Scientist: A tryptophan sits on a helix of our target, the bacterial LexA repressor DNA-binding domain-containing protein, next to a proline-rich loop.

The target sequence is: MAAPPRFTEKQGQCLAFIWAYSQINERAPAERDLQRYSGVTPPSVHQMVLTLERVGLIRRKPGVARSIELLVNHNCLPTLQPNQPVKSSVQRY

The starting minibinder, 67 residues long, is: MSKKERERETLKKLWRMLVQSPRGELNLKIIRIVKRELKEILKEQPNSPIVKYFLRNVDAWEKKFAQ

This is the structural model for those sequences.
Amino acid sequence: MAAPPRFTEKQGQCLAFIWAYSQINERAPAERDLQRYSGVTPPSVHQMVLTLERVGLIRRKPGVARSIELLVNHNCLPTLQPNQPVKSSVQRY
Amino acid sequence: MSKKERERETLKKLWRMLVQSPRGELNLKIIRIVKRELKEILKEQPNSPIVKYFLRNVDAWEKKFAQ
């Protein structure tokens, strides 16, 4: 079977941010940095991070800040969105 | 300014446009300036994944704003 994209559009945006942030800043983003990018609440950011880990898209050390490591090739990452407004309540990542 | 410092400043400028700038401040003039800077950096670092990625982003944005 031809494989579909390994991740949803929302997951892809998060992965792309993690990678680009890490390249620019030479360290992984904190969940606070993801919150600023996505415009969603801290619990929603944490839930996304846990989901990304569960499905094998990232590795991290529980309880250790800035420990996120991508497990996917950066060549498959989508283009980042140029605008990061606070989204409506229906925005889930 | 050193070449490494110019690359970092260009990437930070693009980053501010993606995550910090209000909608509407990104325009074709800025996109084309950043694109030119990224191409110069790529000549010096032809295998830089982050520069290639940002150039891909800028190319896509240029097409959207030109249409």

How do they meet?

Colleague: Every structure and binding outcome here is computed, not measured. On binder helix 1, W15 lies against target F17, A20, Y21 and I24. On helix 3, P49, I50 and Y53 gather around that tryptophan, target W19, while Y53, R56 and N57 hydrogen-bond to the target loop's backbone.

Scientist: Does the mutant with W15→L and R56→V lose affinity?

Colleague: No, predicted affinity is about the same, and the starting design remains the current lead. Leucine keeps the tryptophan's contacts except target A20, while valine gives up the hydrogen bond to target L77. New packing elsewhere, including binder F54 on target L80, may compensate.

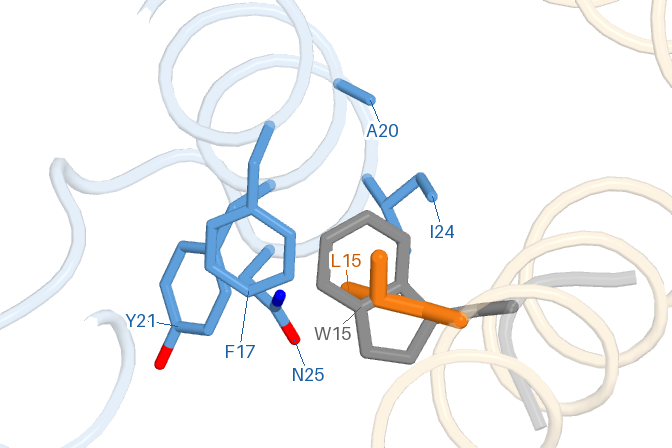
W15→L beside target F17, A20, Y21 and I24, with the old side chain gray, the new one orange and target residues blue. Here and below, any dashes link polar atoms that lie close in one sampled model; the text goes by what most predictions agree on, which may be fewer bonds.

Scientist: Say whether R8→E with Y53→Q hurts or helps binding.

Colleague: It hurts predicted binding badly, and the binder cannot be placed reliably. R8 only grazes target E26, whereas Y53 rests on target W19, P78 and L80 and bonds to the loop backbone. Losing tyrosine is the likelier cause, though the replacements come together.

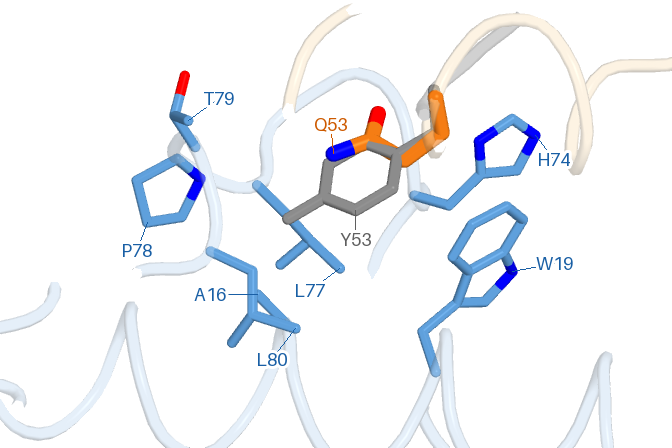
Y53→Q beside target W19, P78 and L80.

Scientist: Does the mutant with W15→M, R23→L and P49→K retain less affinity than the current lead?

Colleague: Yes, it is predicted to retain less. Methionine misses target A20, leucine loses a faint touch on target N83 and P85, and lysine keeps target H74 but leaves W19. Binder R56 also loses its hydrogen bond, so the cost may be shared.

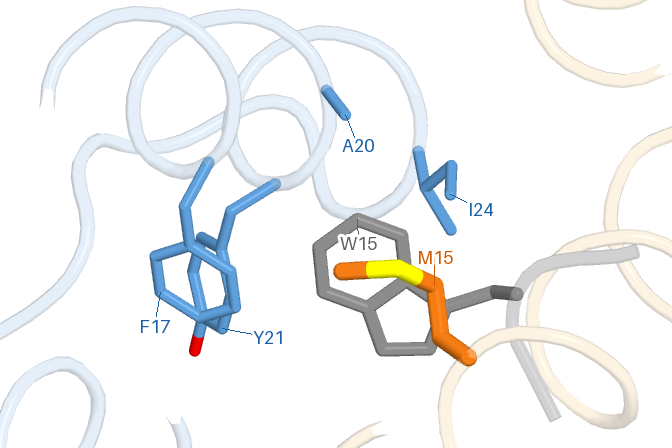
W15→M beside target F17, A20, Y21 and I24.

Scientist: What are L11→K, P22→V and A60→S likely to do to binding?

Colleague: Likely enhance it greatly, and this mutant becomes the current lead. The binder shifts. Where proline has no stable contact, V22 nestles against target F17, Y37 and L80, and its backbone hydrogen-bonds to target N83. K11 settles on target I24, and S60 reaches target T79. Valine offers a branched nonpolar side chain and the backbone NH that proline lacks, which may explain much of the gain, though its effect isn't isolated.

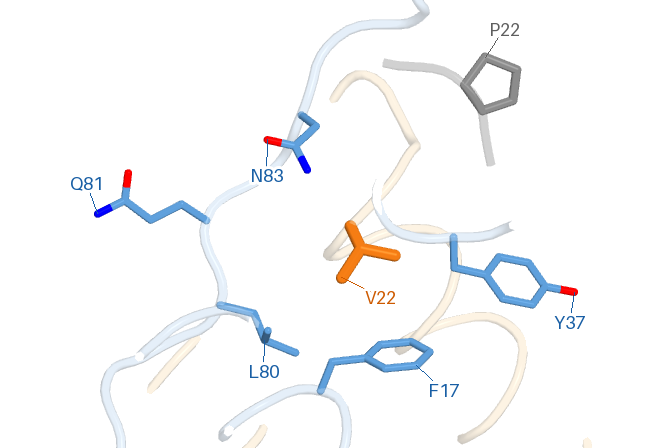
P22→V beside target F17, Y37, L80 and N83, with the old binder laid onto the new pose.

Scientist: Do E25→H and Y53→T tend to improve or spoil binding?

Colleague: They spoil predicted binding severely, leaving no trustworthy arrangement. Binder E25 has no lasting target contact to lose, so I suspect threonine, which is too short to span target W19 and the loop backbone as Y53 does.

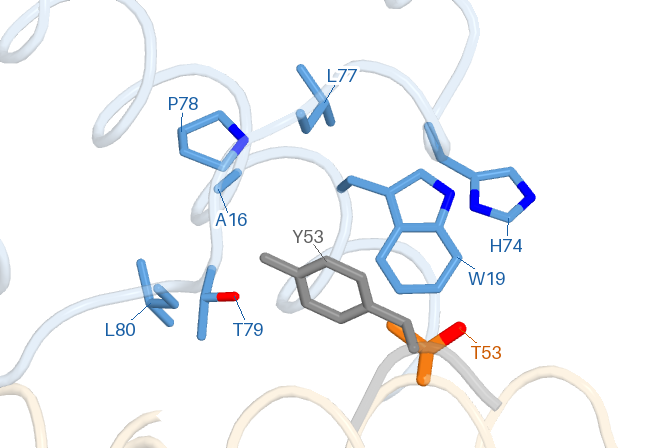
Y53→T beside target W19, P78, T79 and L80.

Scientist: Does the mutant with L18→F and K64→S lose affinity?

Colleague: Yes, predicted affinity is lost. Phenylalanine keeps leucine's contacts with target F17, A20, Y21 and I24 and adds L80, while position 64 stays peripheral. Binder K11 leaves target I24, but the contacts don't clearly explain the decline.

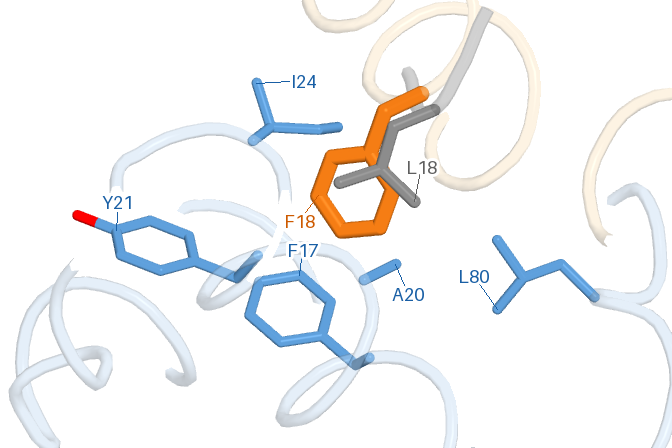
L18→F beside target F17, A20, Y21, I24 and L80.

Scientist: Say whether V22→I, E25→F and Y53→R hurt or help.

Colleague: They hurt greatly in the prediction, which finds no dependable pose. Flexible, charged arginine is probably a poor substitute for an aromatic ring against target W19. Isoleucine might also crowd valine's place by target F17 and Y37.

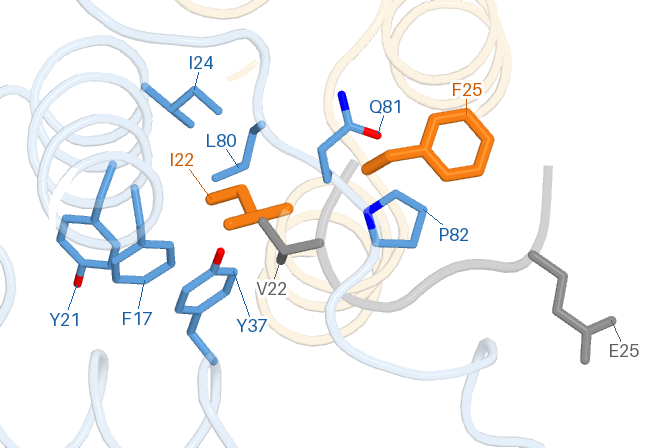
V22→I and E25→F, with target F17, Y37 and L80.

Scientist: With L14→Y and L18→E, does the binder retain less affinity than the current lead?

Colleague: Yes, far less is predicted, and its placement becomes uncertain. Both leucines cover target I24, and L18 also meets target F17, A20 and Y21. Burying glutamate's charge on that greasy patch is probably costly, and tyrosine's bulk may contribute.

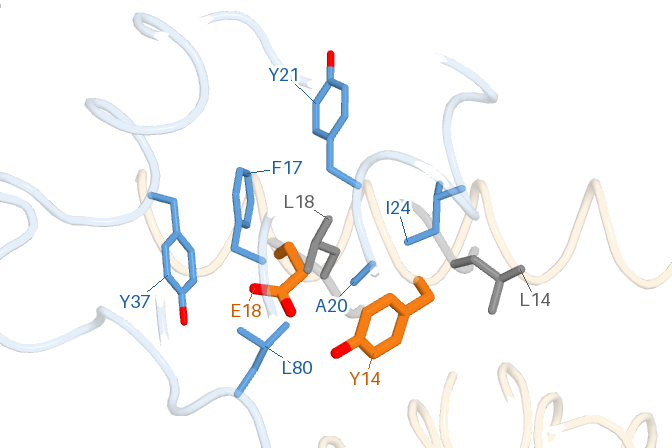
L18→E and L14→Y beside target F17, A20, Y21 and I24.

Scientist: What are S21→F, G24→Y and Y53→T likely to do?

Colleague: Likely diminish binding sharply, with no convincing complex. Threonine again removes the ring from target W19. Large aromatics also replace small residues near target L80, P82 and N83, where they may not fit.

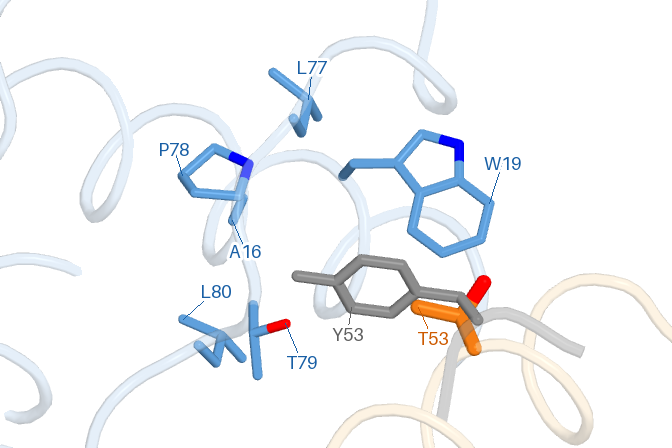
Y53→T beside target W19, L77, P78 and L80.

Scientist: Do K11→F, L18→F and K64→H tend to improve or spoil binding?

Colleague: They are predicted to spoil it badly. F11 still touches target I24 and H64 gains target P82, but F18 loses target A20, Y21 and I24, lying against F17 and L80. The rigid ring may suit this helical face less well than leucine.

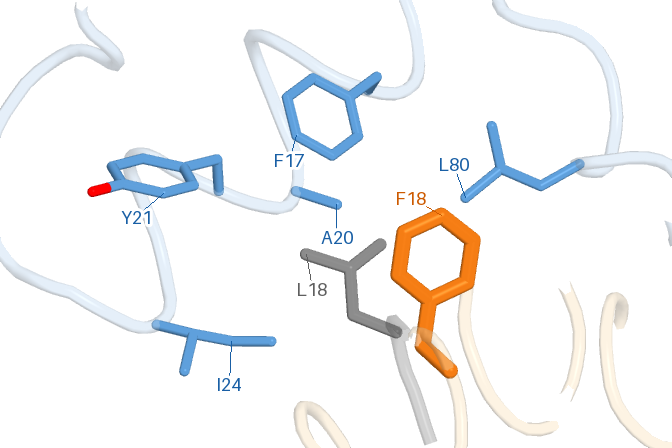
L18→F beside target F17, A20, I24 and L80.

Scientist: Does the mutant with W15→M, G24→D and W61→M lose affinity?

Colleague: Yes, a large loss is predicted, with no reliable pose. In the current lead, W15 covers target Y21, I24, N25 and Y37, while W61 touches target P82 and bonds to the backbone of target L80. Methionine lacks the broad ring and its NH donor, which may matter, though aspartate could also disturb the binder's loop.

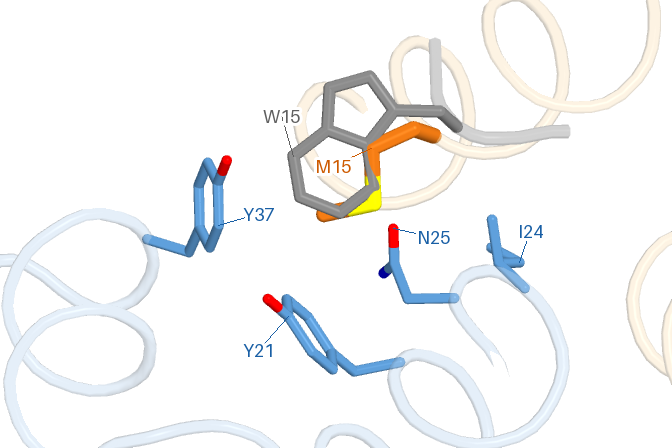
W15→M beside target Y21, I24, N25 and Y37.

Scientist: Say whether G24→L with I50→N hurts or helps.

Colleague: It hurts modelled binding severely, and the docking is unresolved. I50 fits against target W19, A20 and Q23, so polar asparagine probably weakens a largely nonpolar contact. Losing the flexible glycine near target P82 may count too.

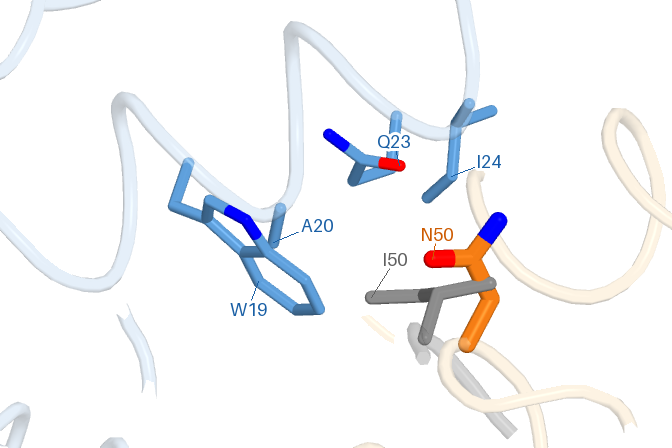
I50→N beside target W19, A20 and Q23.

Scientist: Does the mutant with K11→L, W15→M and V22→G retain less affinity than the current lead?

Colleague: Yes, it is expected to retain far less. Glycine loses valine's packing and its bonds to target N83. The binder shifts, with L11 still on target I24 but M15 off target Y21, N25 and Y37. Smaller side chains at 15 and 22 plausibly leave helix 1 poorly anchored.

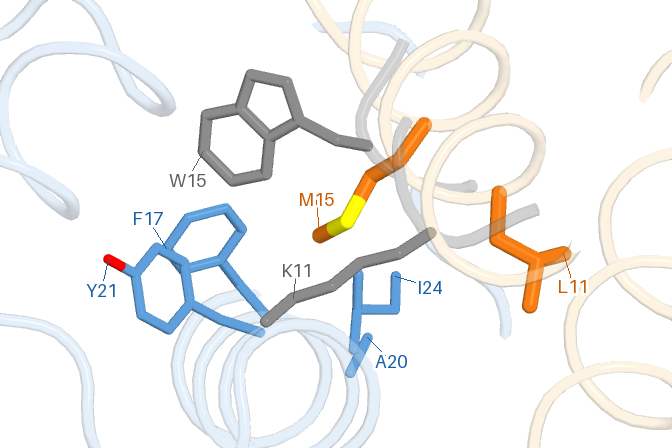
W15→M and K11→L beside target F17, A20, Y21 and I24, with the old binder laid onto the new pose.

Scientist: What are R23→K and K64→Y likely to do?

Colleague: Likely enhance binding, and both carry forward into the current lead. K23 keeps arginine's contact with target Y37 and adds a hydrogen bond to the backbone of target R36. Where K64 only brushes target Q81, Y64 rests on target P82, and aromatic rings often pair well with proline. Binder S60 also gains a bond to target T79. Either replacement could be responsible.

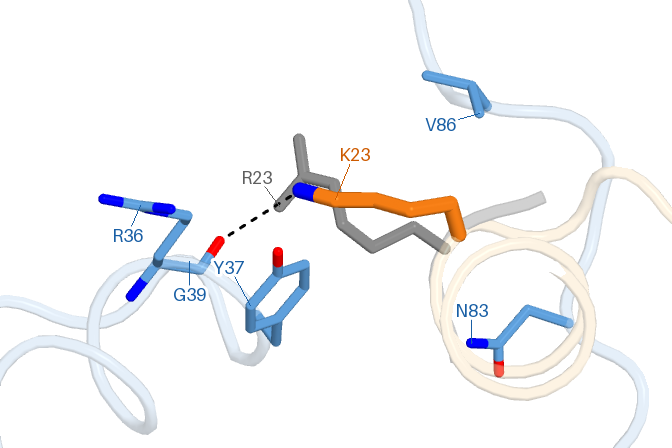
R23→K beside target R36 and Y37.

Scientist: Do L18→F and V22→M tend to improve or spoil binding?

Colleague: They spoil predicted binding considerably. Both keep their old partners, with F18 adding target L80 and M22 adding target F17, while binder S60 loses its bond to target T79. Those contacts hardly explain so large a drop, though crowding is possible.

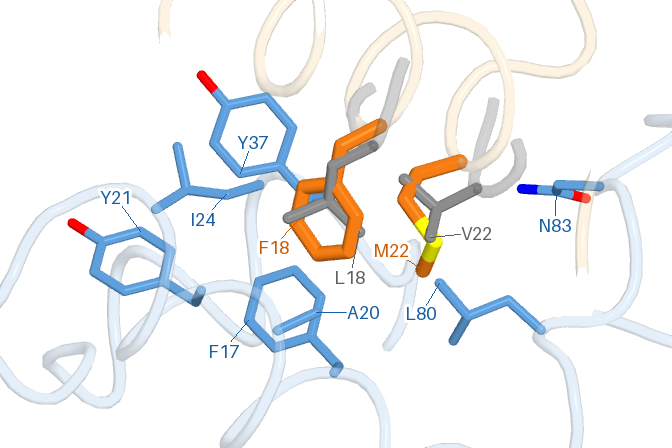
L18→F and V22→M beside target F17, Y37 and L80.

Scientist: Does the mutant with V22→A, F54→Y and R56→K lose affinity?

Colleague: Yes, computed affinity falls steeply. Alanine keeps target Y37 but loses the bond to target N83, and lysine trades the bond to target L77 for contact with T79. Y54 stays on target I24. Binder L18 and K23 also lose some packing, so several small losses may add up.

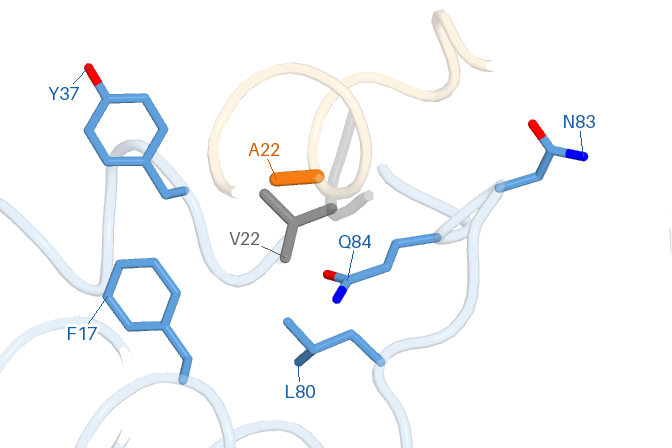
V22→A beside target F17, Y37 and N83.

Scientist: Say whether L14→F, L18→A and R56→M hurt or help.

Colleague: They hurt predicted binding greatly. Alanine abandons target F17, A20 and I24, F14 only skims target I24 and L80, and methionine cannot make arginine's bond to target L77. The binder shifts and V22 loses its bond to target N83, perhaps because the nonpolar center is underfilled.

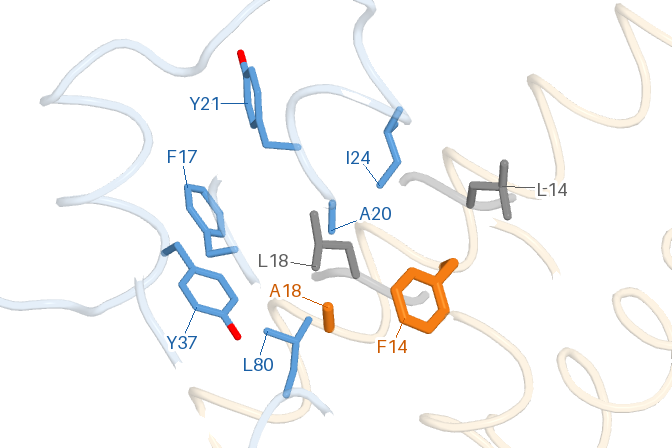
L18→A and L14→F beside target F17, A20, I24 and L80.

Scientist: With R56→T and S60→L, does the binder retain less affinity than the current lead?

Colleague: Yes, it retains less in the prediction. Threonine loses the bond to target L77, and leucine touches target T79 without serine's hydrogen bond. A bond to target L80 passes from binder N57 to Y53. This loop seems to prefer polar partners that can reach it.

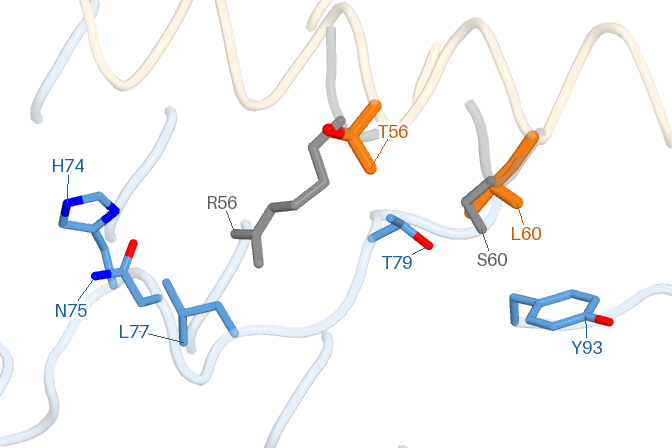
R56→T and S60→L beside target L77 and T79.

Scientist: Do L18→Y and Y53→F tend to improve or spoil binding?

Colleague: They are expected to spoil it badly. F53 stays on target W19 but lacks the hydroxyl to bond to target P78. Y18 leaves target A20 and I24 and bonds to the backbone of target Y37, while binder V22 and R56 lose their hydrogen bonds. Either replacement could drive the loss.

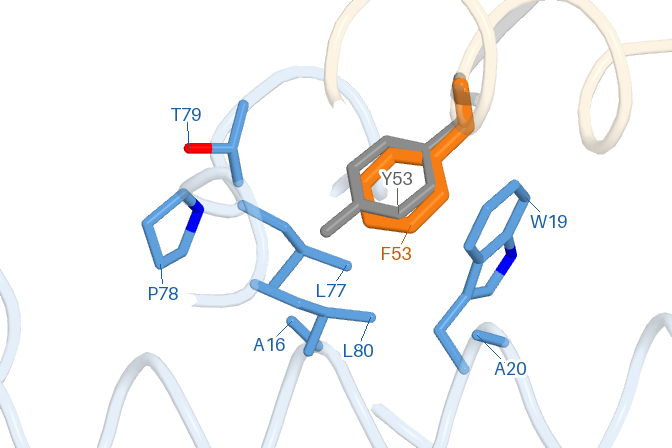
Y53→F beside target W19, P78 and L80.

Scientist: Which design comes out best overall?

Colleague: The one carrying L11→K, P22→V, R23→K, A60→S and K64→Y. It is predicted to bind far better than the start, with a confidently modelled interface.

Its sequence is: MSKKERERETKKKLWRMLVQSVKGELNLKIIRIVKRELKEILKEQPNSPIVKYFLRNVDSWEKYFAQ

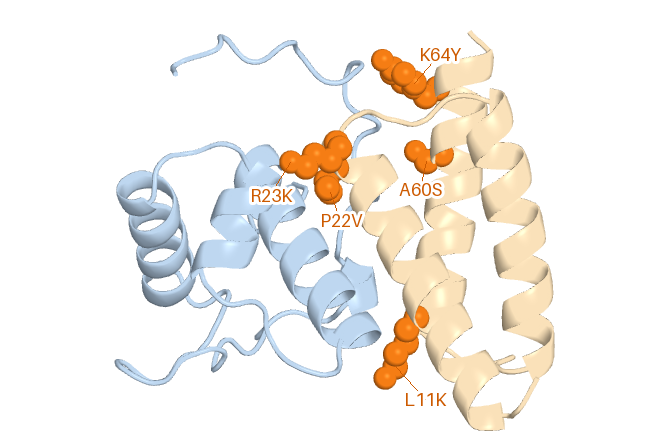
The whole final complex, with the target pale blue, the binder pale orange and side chains that differ from the start as orange spheres.

Scientist: So what does this target want from a binder?

Colleague: The replacements come in groups, so preferences at single positions are inferences. On binder helix 1, the predictions favor medium-sized nonpolar side chains: L14 and L18 over the patch formed by target F17, A20 and I24, and V22 against target Y37, its backbone bonded to target N83. W15 adds broad cover, although leucine is tolerated there in the starting design. At the edges, binder K11 forms a salt bridge with target E26, and K23 bonds to the backbone of target R36.

On helix 3, they favor P49, I50 and Y53 around target W19, with tyrosine supplying both a ring and a hydroxyl. Binder R56, N57, S60 and W61 hydrogen-bond along the target loop from L77 to L80, though the starting design can do without R56's bond. Aromatic W61, Y64 and F65 surround target P82.

They disfavor every mutant that replaces Y53 or L18, as well as those that shrink or enlarge V22 or make I50 polar. Extra bulk is no shortcut: larger residues at binder positions 18 and 22 can touch more of the target while predicted binding gets weaker.